The target is a GNAT family acetyltransferase from Oscillospiraceae.

Target sequence: MFDMQKLVYFTEGNRFAGSHSEGGGLIRYRVEPDRENEKLLAWCWHEDLCFERAKEKSEESFPLTQEGLDALVLWLQERFEEHT

Starting minibinder: GKKRRLKKLLKKAIKIMKKAKKYYKDRKKFKKLAKEAIKVLNKIMKELKDDEDNYFESDLRFIVINLDYQSRHGPEGIGNTLSNLKNLANEFQ

Predicted complex (target, then binder):
């Protein structure tokens, strides 16, 4: 469903952006590691606009762990399903 | 003008990345094409650097970060990276 990176990508400090479209629905998202606080920071929005221009973003944080990354992916799936 | 030139550069980067995706199983060709796309994307970011309305810079930077990782570790996720760039290009009028 979502083409997310592996945990090691984020524990190495890399930032990630993605999108998913299906059945006329769209979700765009951004994920950043916060190594200092051991978290994954996530944003998503449904407008076909870049991050800076999107006006209605959802925001959430998860532990910088495999369980946290799995929860992040589930969160994105739920946000997508709510808007399709 | 500048906007027309940037649109051409965006299309060029997309074309290179589409070609890179076709070489999913050829790590050498994929890496070479990914590096070529990064050079084009960096040129776009450089030309946008002093533009007060540069809303796309962070999105381009995320694309370059992901593509650089793929050039070093393999093509997994290239479809997402290409989609991100296409979305940006569609927004760039």

Every structure here was modelled, and every binding outcome is a prediction from those models rather than a measurement.

## Step 1: Position 66

With N66E, predicted affinity fell sharply, so the starting design remained the current lead. In the binder's third helix, Asn66 had hydrogen-bonded to the target's Gln5 and rested against its Phe16. The glutamate version could not be placed with confidence, so any explanation is tentative, but a negative charge may be costly beside that aromatic ring.

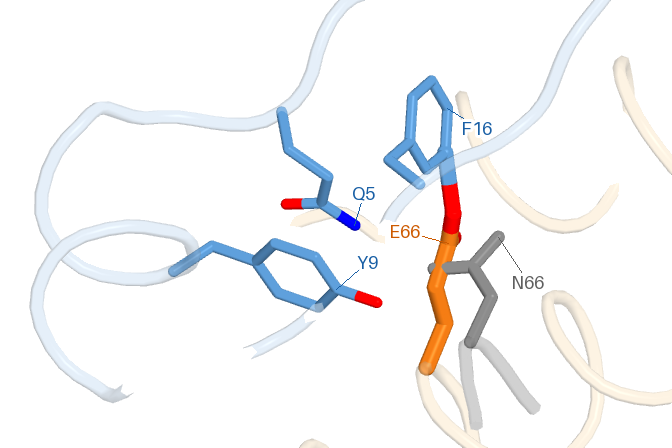
N66E beside target Gln5, Tyr9 and Phe16, with the old side chain gray, the new one orange and target residues blue. These views use one predicted model apiece and draw its polar contacts as dashes; the text goes by what most predictions agree on, which may be fewer bonds.

## Step 2: Position 80

N80A raised predicted affinity greatly and became the current lead. Asn80, in the fourth helix, had touched target Asp3 and hydrogen-bonded to the backbone of Ala17. Alanine nestled against target Asp3 and Phe16 and bonded to Asp3 through its own backbone. Binder Asn66 also switched hydrogen-bond partners, from target Gln5 to Tyr9 and the Ala17 backbone. The smaller side chain probably let the helix seat better.

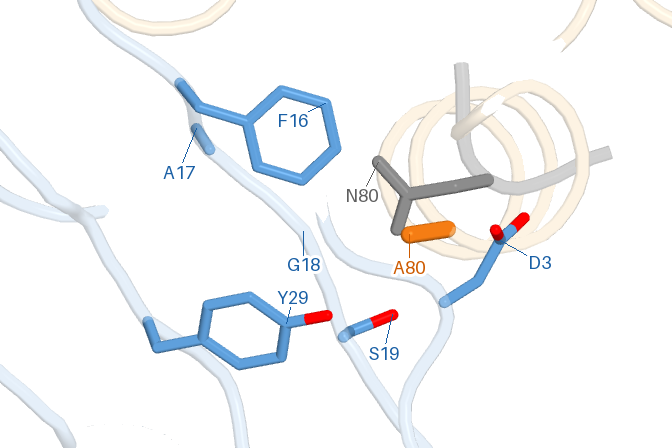
N80A among target Asp3, Phe16, Ala17 and Ser19.

## Step 3: Positions 62 and 78

F62L/I78V brought a large fall in predicted affinity and was discarded. Binder Phe62 had spread across target Arg15, Phe16, Ala17, Arg30 and Glu32, whereas leucine lost touch with Phe16 and Glu32. In the fourth helix, Val78 lacked the backbone hydrogen bond that Ile78 had made to target Asp3. Binder Arg61 also came near target Arg15, a potentially repulsive pairing. Either mutation could have been responsible.

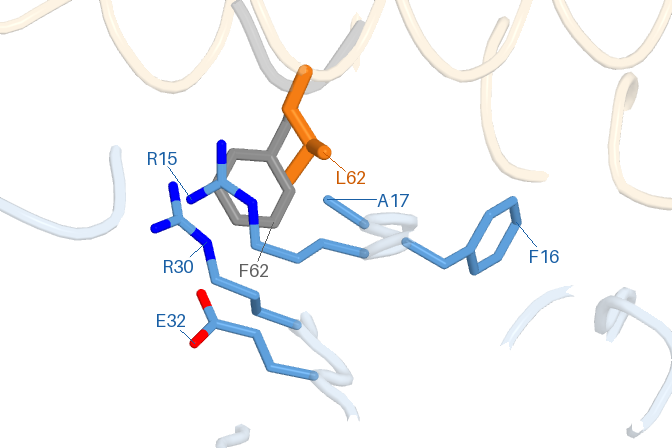
F62L against target Arg15, Phe16, Ala17, Arg30 and Glu32.

## Step 4: Positions 66 and 70

Predicted affinity hardly moved with N66G/Q70E, and the current lead stood. Glycine gave up binder Asn66's hydrogen bonds and its contact with target Phe16. At binder position 70, where glutamine had only grazed the target, glutamate formed a hydrogen bond to Gln5. The gain may have offset the loss, or Asn66 may have contributed less than its contacts suggested.

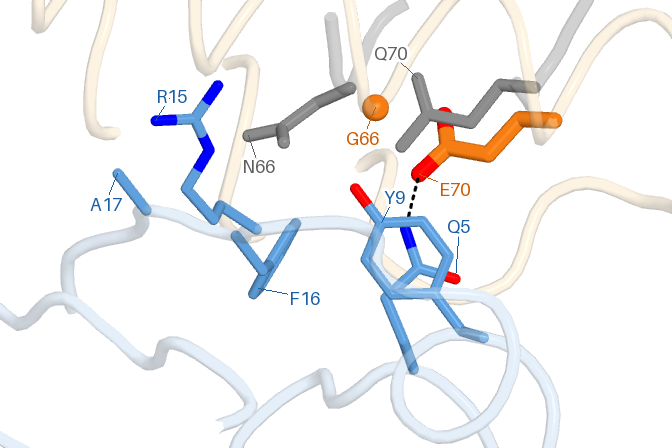
N66G/Q70E near target Gln5, Tyr9, Phe16 and Ala17.

## Step 5: Positions 62 and 79

Under F62V/G79I, predicted affinity rose, and this design took over as the current lead. Binder Val62 let go of target Arg30 and Glu32 but kept Arg15, Ala17 and, unlike the earlier leucine, Phe16. Binder Ile79 retained glycine's backbone bond to target Asp3 and added side-chain packing there. Replacing glycine may also have steadied the fourth helix, though the benefit could not be assigned to one mutation. Elsewhere, binder Leu88 met target Cys50, and binder Asn66 returned to target Gln5.

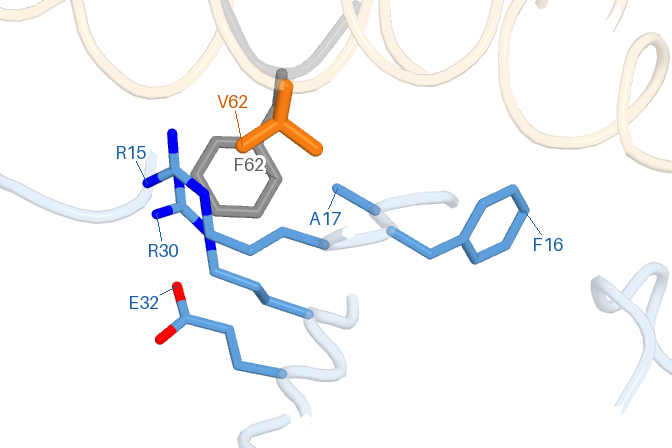
F62V against target Arg15, Phe16, Ala17, Arg30 and Glu32.

## Step 6: Position 79

I79V left predicted affinity essentially unchanged and was not adopted. Valine made the same backbone hydrogen bond and packing contact with target Asp3, so isoleucine's extra carbon apparently added little.

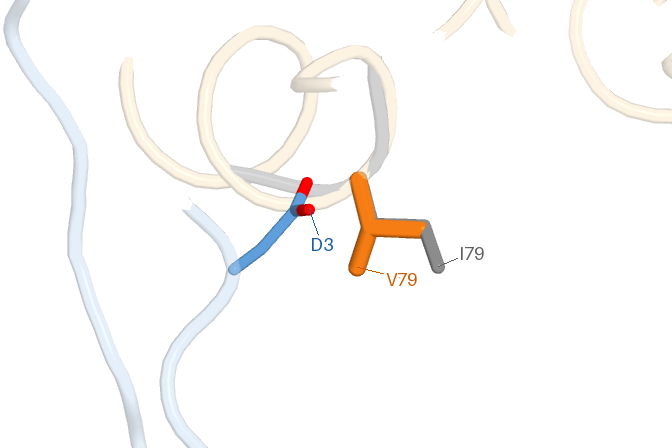
I79V beside target Asp3.

## Step 7: Positions 79 and 87

Predicted affinity dropped steeply with I79S/N87D, and both mutations were set aside. Binder Ser79 preserved the contacts with target Asp3. Further along the helix, Asp87 kept asparagine's hydrogen bond to target Ser19, but no longer lay against Arg28 and brought a negative charge close to Asp48. Binder Asp59 lost its hold on target Cys50 and Phe51, and binder Ala80 its backbone bond to Asp3. Charge repulsion is a plausible cause, although serine may also have weakened the helix.

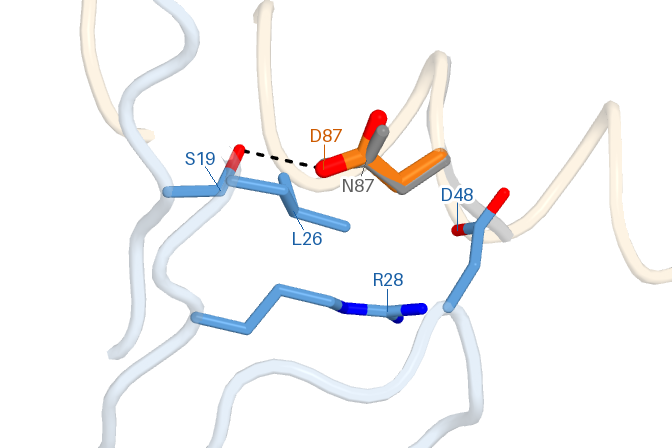
N87D near target Ser19, Arg28 and Asp48.

## Step 8: Positions 55 and 76

Y55Q/E76H sent predicted affinity far down, leaving the current lead in place. Both mutations lay in binder loops. Tyr55 had leaned on target Glu52 and Arg53, while Glu76 had formed a salt bridge with target Lys6 and a backbone bond to Gln5. The variant yielded no reliable complex, so its contacts were unknown. Losing the broad tyrosine ring may have mattered, as may a poor fit for histidine.

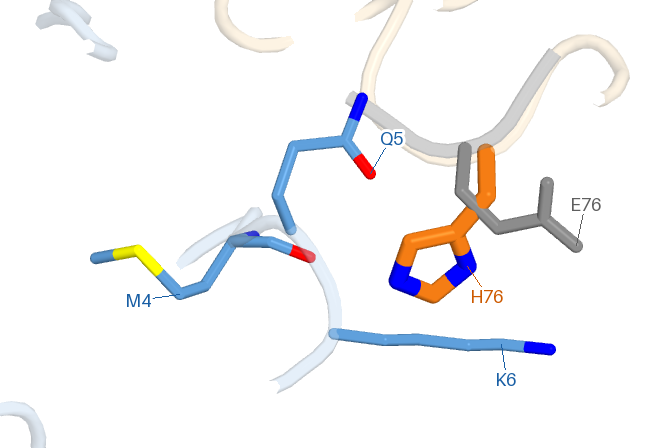
E76H near target Met4, Gln5 and Lys6, with the variant laid onto the earlier design's pose.

## Step 9: Position 78

I78L made no appreciable difference to predicted affinity, and isoleucine stayed. Binder Ile78 had by now only brushed target Asp3. Leucine formed a backbone hydrogen bond to it, and binder Ala80 gained one to the backbone of target Ser19. Extra hydrogen bonds in a model evidently did not guarantee a better outcome.

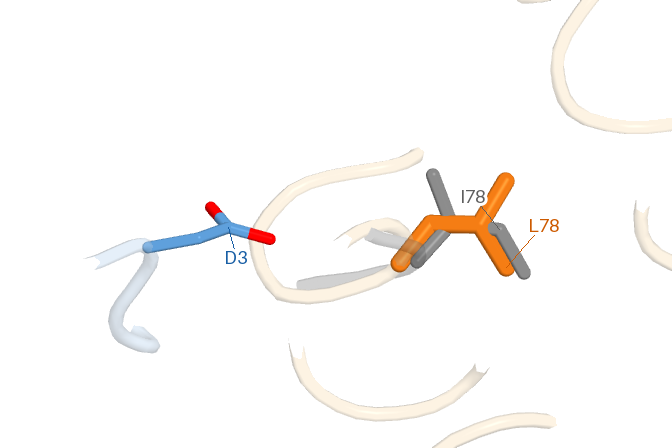
I78L beside target Asp3.

## Step 10: Positions 65 and 76

I65Q/E76Q produced a rise in predicted affinity, and both mutations entered the current lead. In the third helix, Ile65 had simply rested on target Asn14. Glutamine kept that contact and added hydrogen bonds to Asn14 and the backbone of Arg15. Binder Gln76 surrendered the salt bridge with target Lys6, but still lay against it, kept the backbone bond to Gln5 and gained a bond to the Met4 backbone. Neutral amides, which both donate and accept hydrogen bonds, seemed to suit these polar target loops, though neither mutation was tried alone.

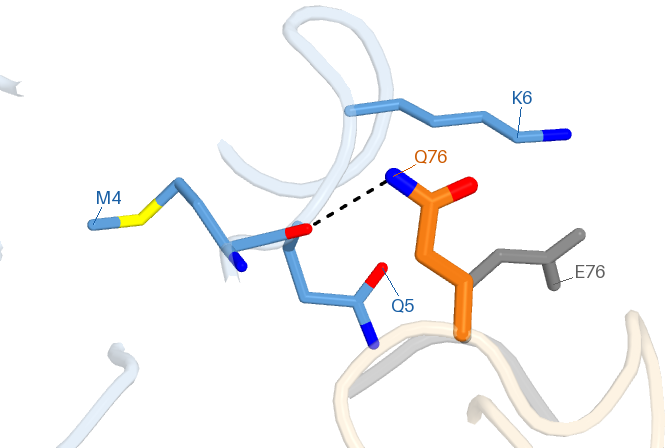
E76Q beside target Met4, Gln5 and Lys6.

## Step 11: Positions 80 and 91

A80N/E91L lowered predicted affinity substantially and was not kept. Binder Asn80 found hydrogen bonds to target Tyr29 and the Ser19 backbone, but lost alanine's backbone bond to Asp3. Near the end of the fourth helix, Leu91 packed against target Asp48, Leu49 and Cys50, yet could not reproduce glutamate's salt bridge to Arg53 or its bond to the Cys50 backbone. Step 2 had already favored alanine over asparagine, so the cost of losing Glu91 remained uncertain.

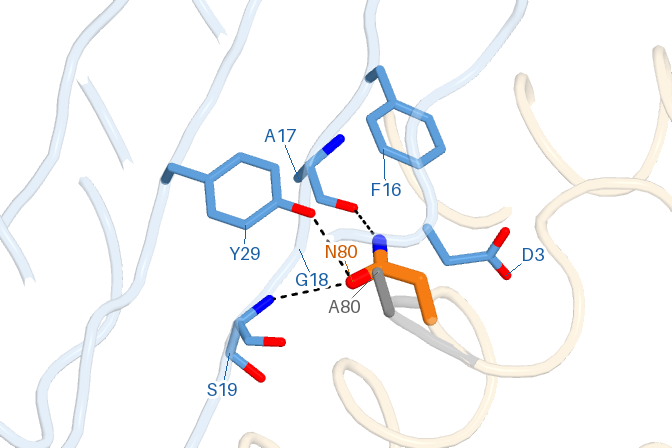
A80N among target Asp3, Phe16, Ser19 and Tyr29.

## Step 12: Positions 80 and 81

Predicted affinity plunged with A80Y/T81L, and the current lead held. Binder Tyr80 still touched target Asp3 but lost the backbone bond to it and the contact with Phe16. Binder Thr81 had skimmed target Phe16 and Ala17, while leucine made no lasting contact. Farther away, binder Phe56 left target Cys50, and binder Gln65 left target Asn14. A bulky ring at position 80 may have shifted the binder, consistent with a preference for a small residue, though leucine's share was unknown.

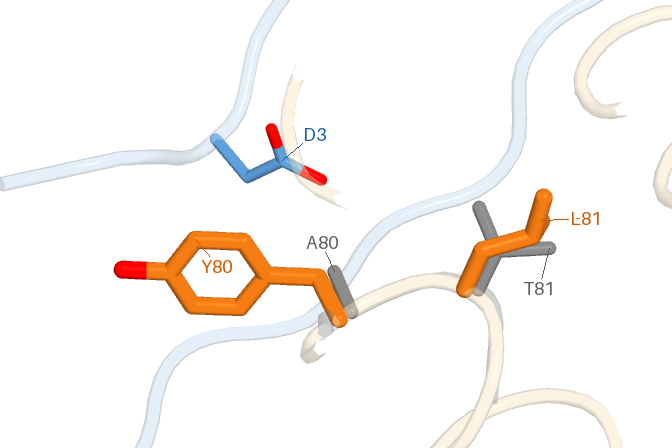
A80Y/T81L near target Asp3, with the old binder laid onto the new pose.

## Step 13: Position 79

With I79F, predicted affinity stayed about level, and isoleucine was retained. Phenylalanine reproduced the backbone bond and packing with target Asp3. Unlike its neighbor at 80, this binder position appeared to have room for a ring, but gained nothing from it.

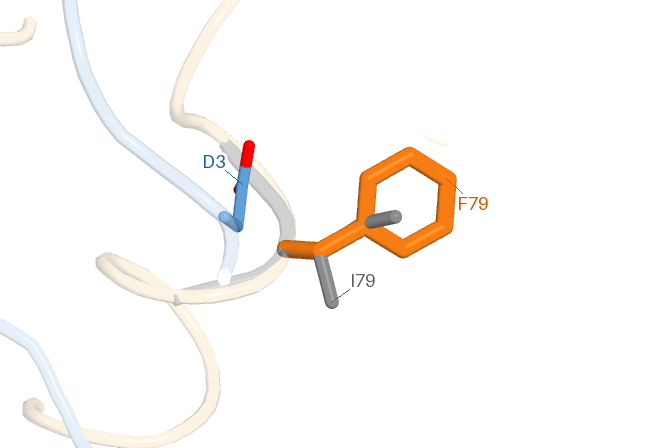
I79F beside target Asp3.

## Step 14: Position 79

I79V, now made on the lead carrying both new glutamines, again left predicted affinity steady and was passed over. The contacts with target Asp3 persisted. A backbone hydrogen bond needs no particular side chain, which probably explains why valine, isoleucine and phenylalanine were interchangeable.

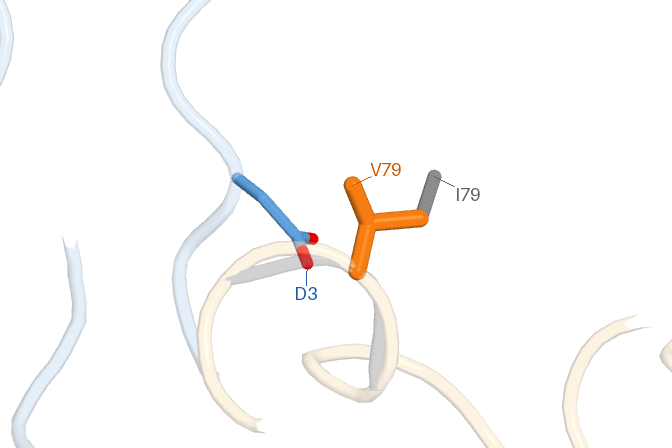
I79V next to target Asp3.

## Step 15: Positions 45 and 62

There was no real change in predicted affinity with M45I/V62I, so the current lead stayed. Position 45, in the binder's second helix, had no stable target contact with either residue. Binder Ile62 kept valine's contacts with target Arg15, Phe16 and Ala17 and also reached Arg30. Meanwhile, binder Asp59 lost its contacts with target Cys50 and the Phe51 backbone, perhaps cancelling any gain.

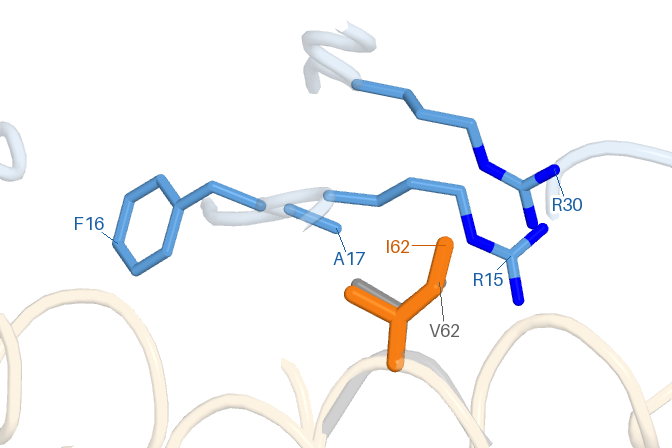
V62I against target Arg15, Phe16, Ala17 and Arg30.

## Step 16: Positions 66 and 78

Predicted affinity fell with N66L/I78K, and the pair was dropped. Binder Leu66 exchanged asparagine's hydrogen bond to target Gln5 for packing against Gln5 and Tyr9, while staying on Phe16. Binder Lys78, like isoleucine, scarcely reached target Asp3 and formed no salt bridge. Binder Gln76 lost its contacts with target Met4, Gln5 and Lys6. That loosened loop may explain the decline, but either mutation could have caused it.

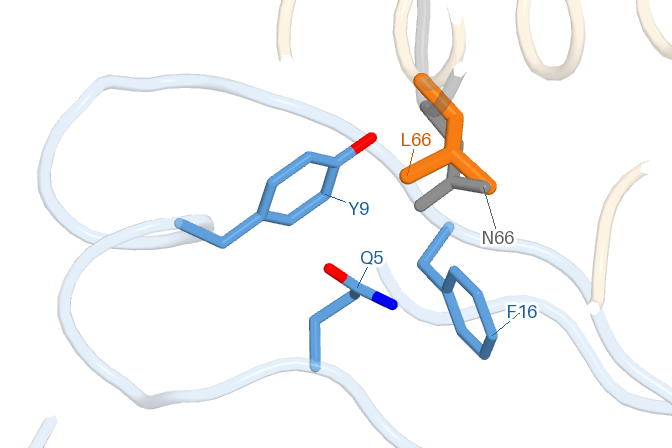
N66L beside target Gln5, Tyr9 and Phe16.

## Step 17: Position 77

G77L made predicted affinity fall, so glycine was kept. In the loop before the binder's fourth helix, Gly77 had bonded through its backbone to target Asp3. Leucine replaced that bond with packing against target Asp3, Gln5 and Phe16, and neighboring binder Gln76 again came away from target Met4, Gln5 and Lys6. Glycine's small size and flexibility probably allowed the loop to lie close to the target.

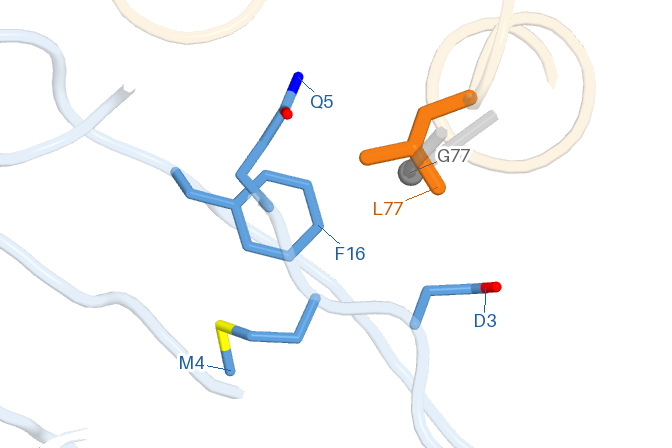
G77L among target Asp3, Met4, Gln5 and Phe16.

## The resulting design

The best design overall was the one from step 10, carrying F62V/I65Q/E76Q/G79I/N80A. Its predicted affinity was far above that of the starting design, and its interface was modelled with confidence.

Final sequence: GKKRRLKKLLKKAIKIMKKAKKYYKDRKKFKKLAKEAIKVLNKIMKELKDDEDNYFESDLRVIVQNLDYQSRHGPQGIIATLSNLKNLANEFQ

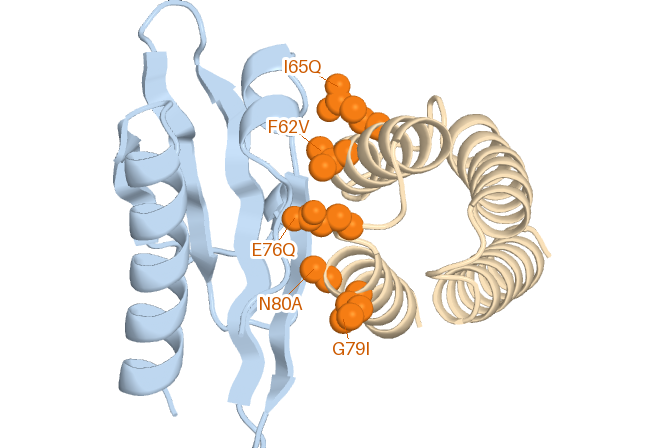
The whole final complex, with the target pale blue, the binder pale orange and side chains that differ from the start as orange spheres.

## What the predictions favored

The predictions favored a close fit to the target's Asp3 through Lys6, largely through hydrogen bonds involving backbone atoms. On the binder, that meant glycine at 77, a small alanine at 80, and a hydrophobic residue of almost any tested size at 79. Glutamines at 76 and 65 were favored as a pair, the latter bonding to target Asn14 and Arg15. Valine or isoleucine at binder position 62 covered target Arg15, Phe16 and Ala17, with neutral Asn66 alongside Phe16.

Across the rest of the interface, binder Tyr55 lay on target Glu52 and Arg53, while binder Phe56 and Leu88 met target Cys50. Binder Asp59 and Glu91 paired with target Arg30 and Arg53, respectively, and binder Ser83, Asn84 and Asn87 bonded around target Ser19. None of these binder positions was mutated alone, so their individual importance remained open.

The clearest things to avoid were glutamate at binder position 66, leucine at 77 and asparagine at 80. Paired mutations also cautioned, less firmly, against a bulky ring at 80, a negative charge at 87 near target Asp48, and the removal of binder Tyr55 or Glu91.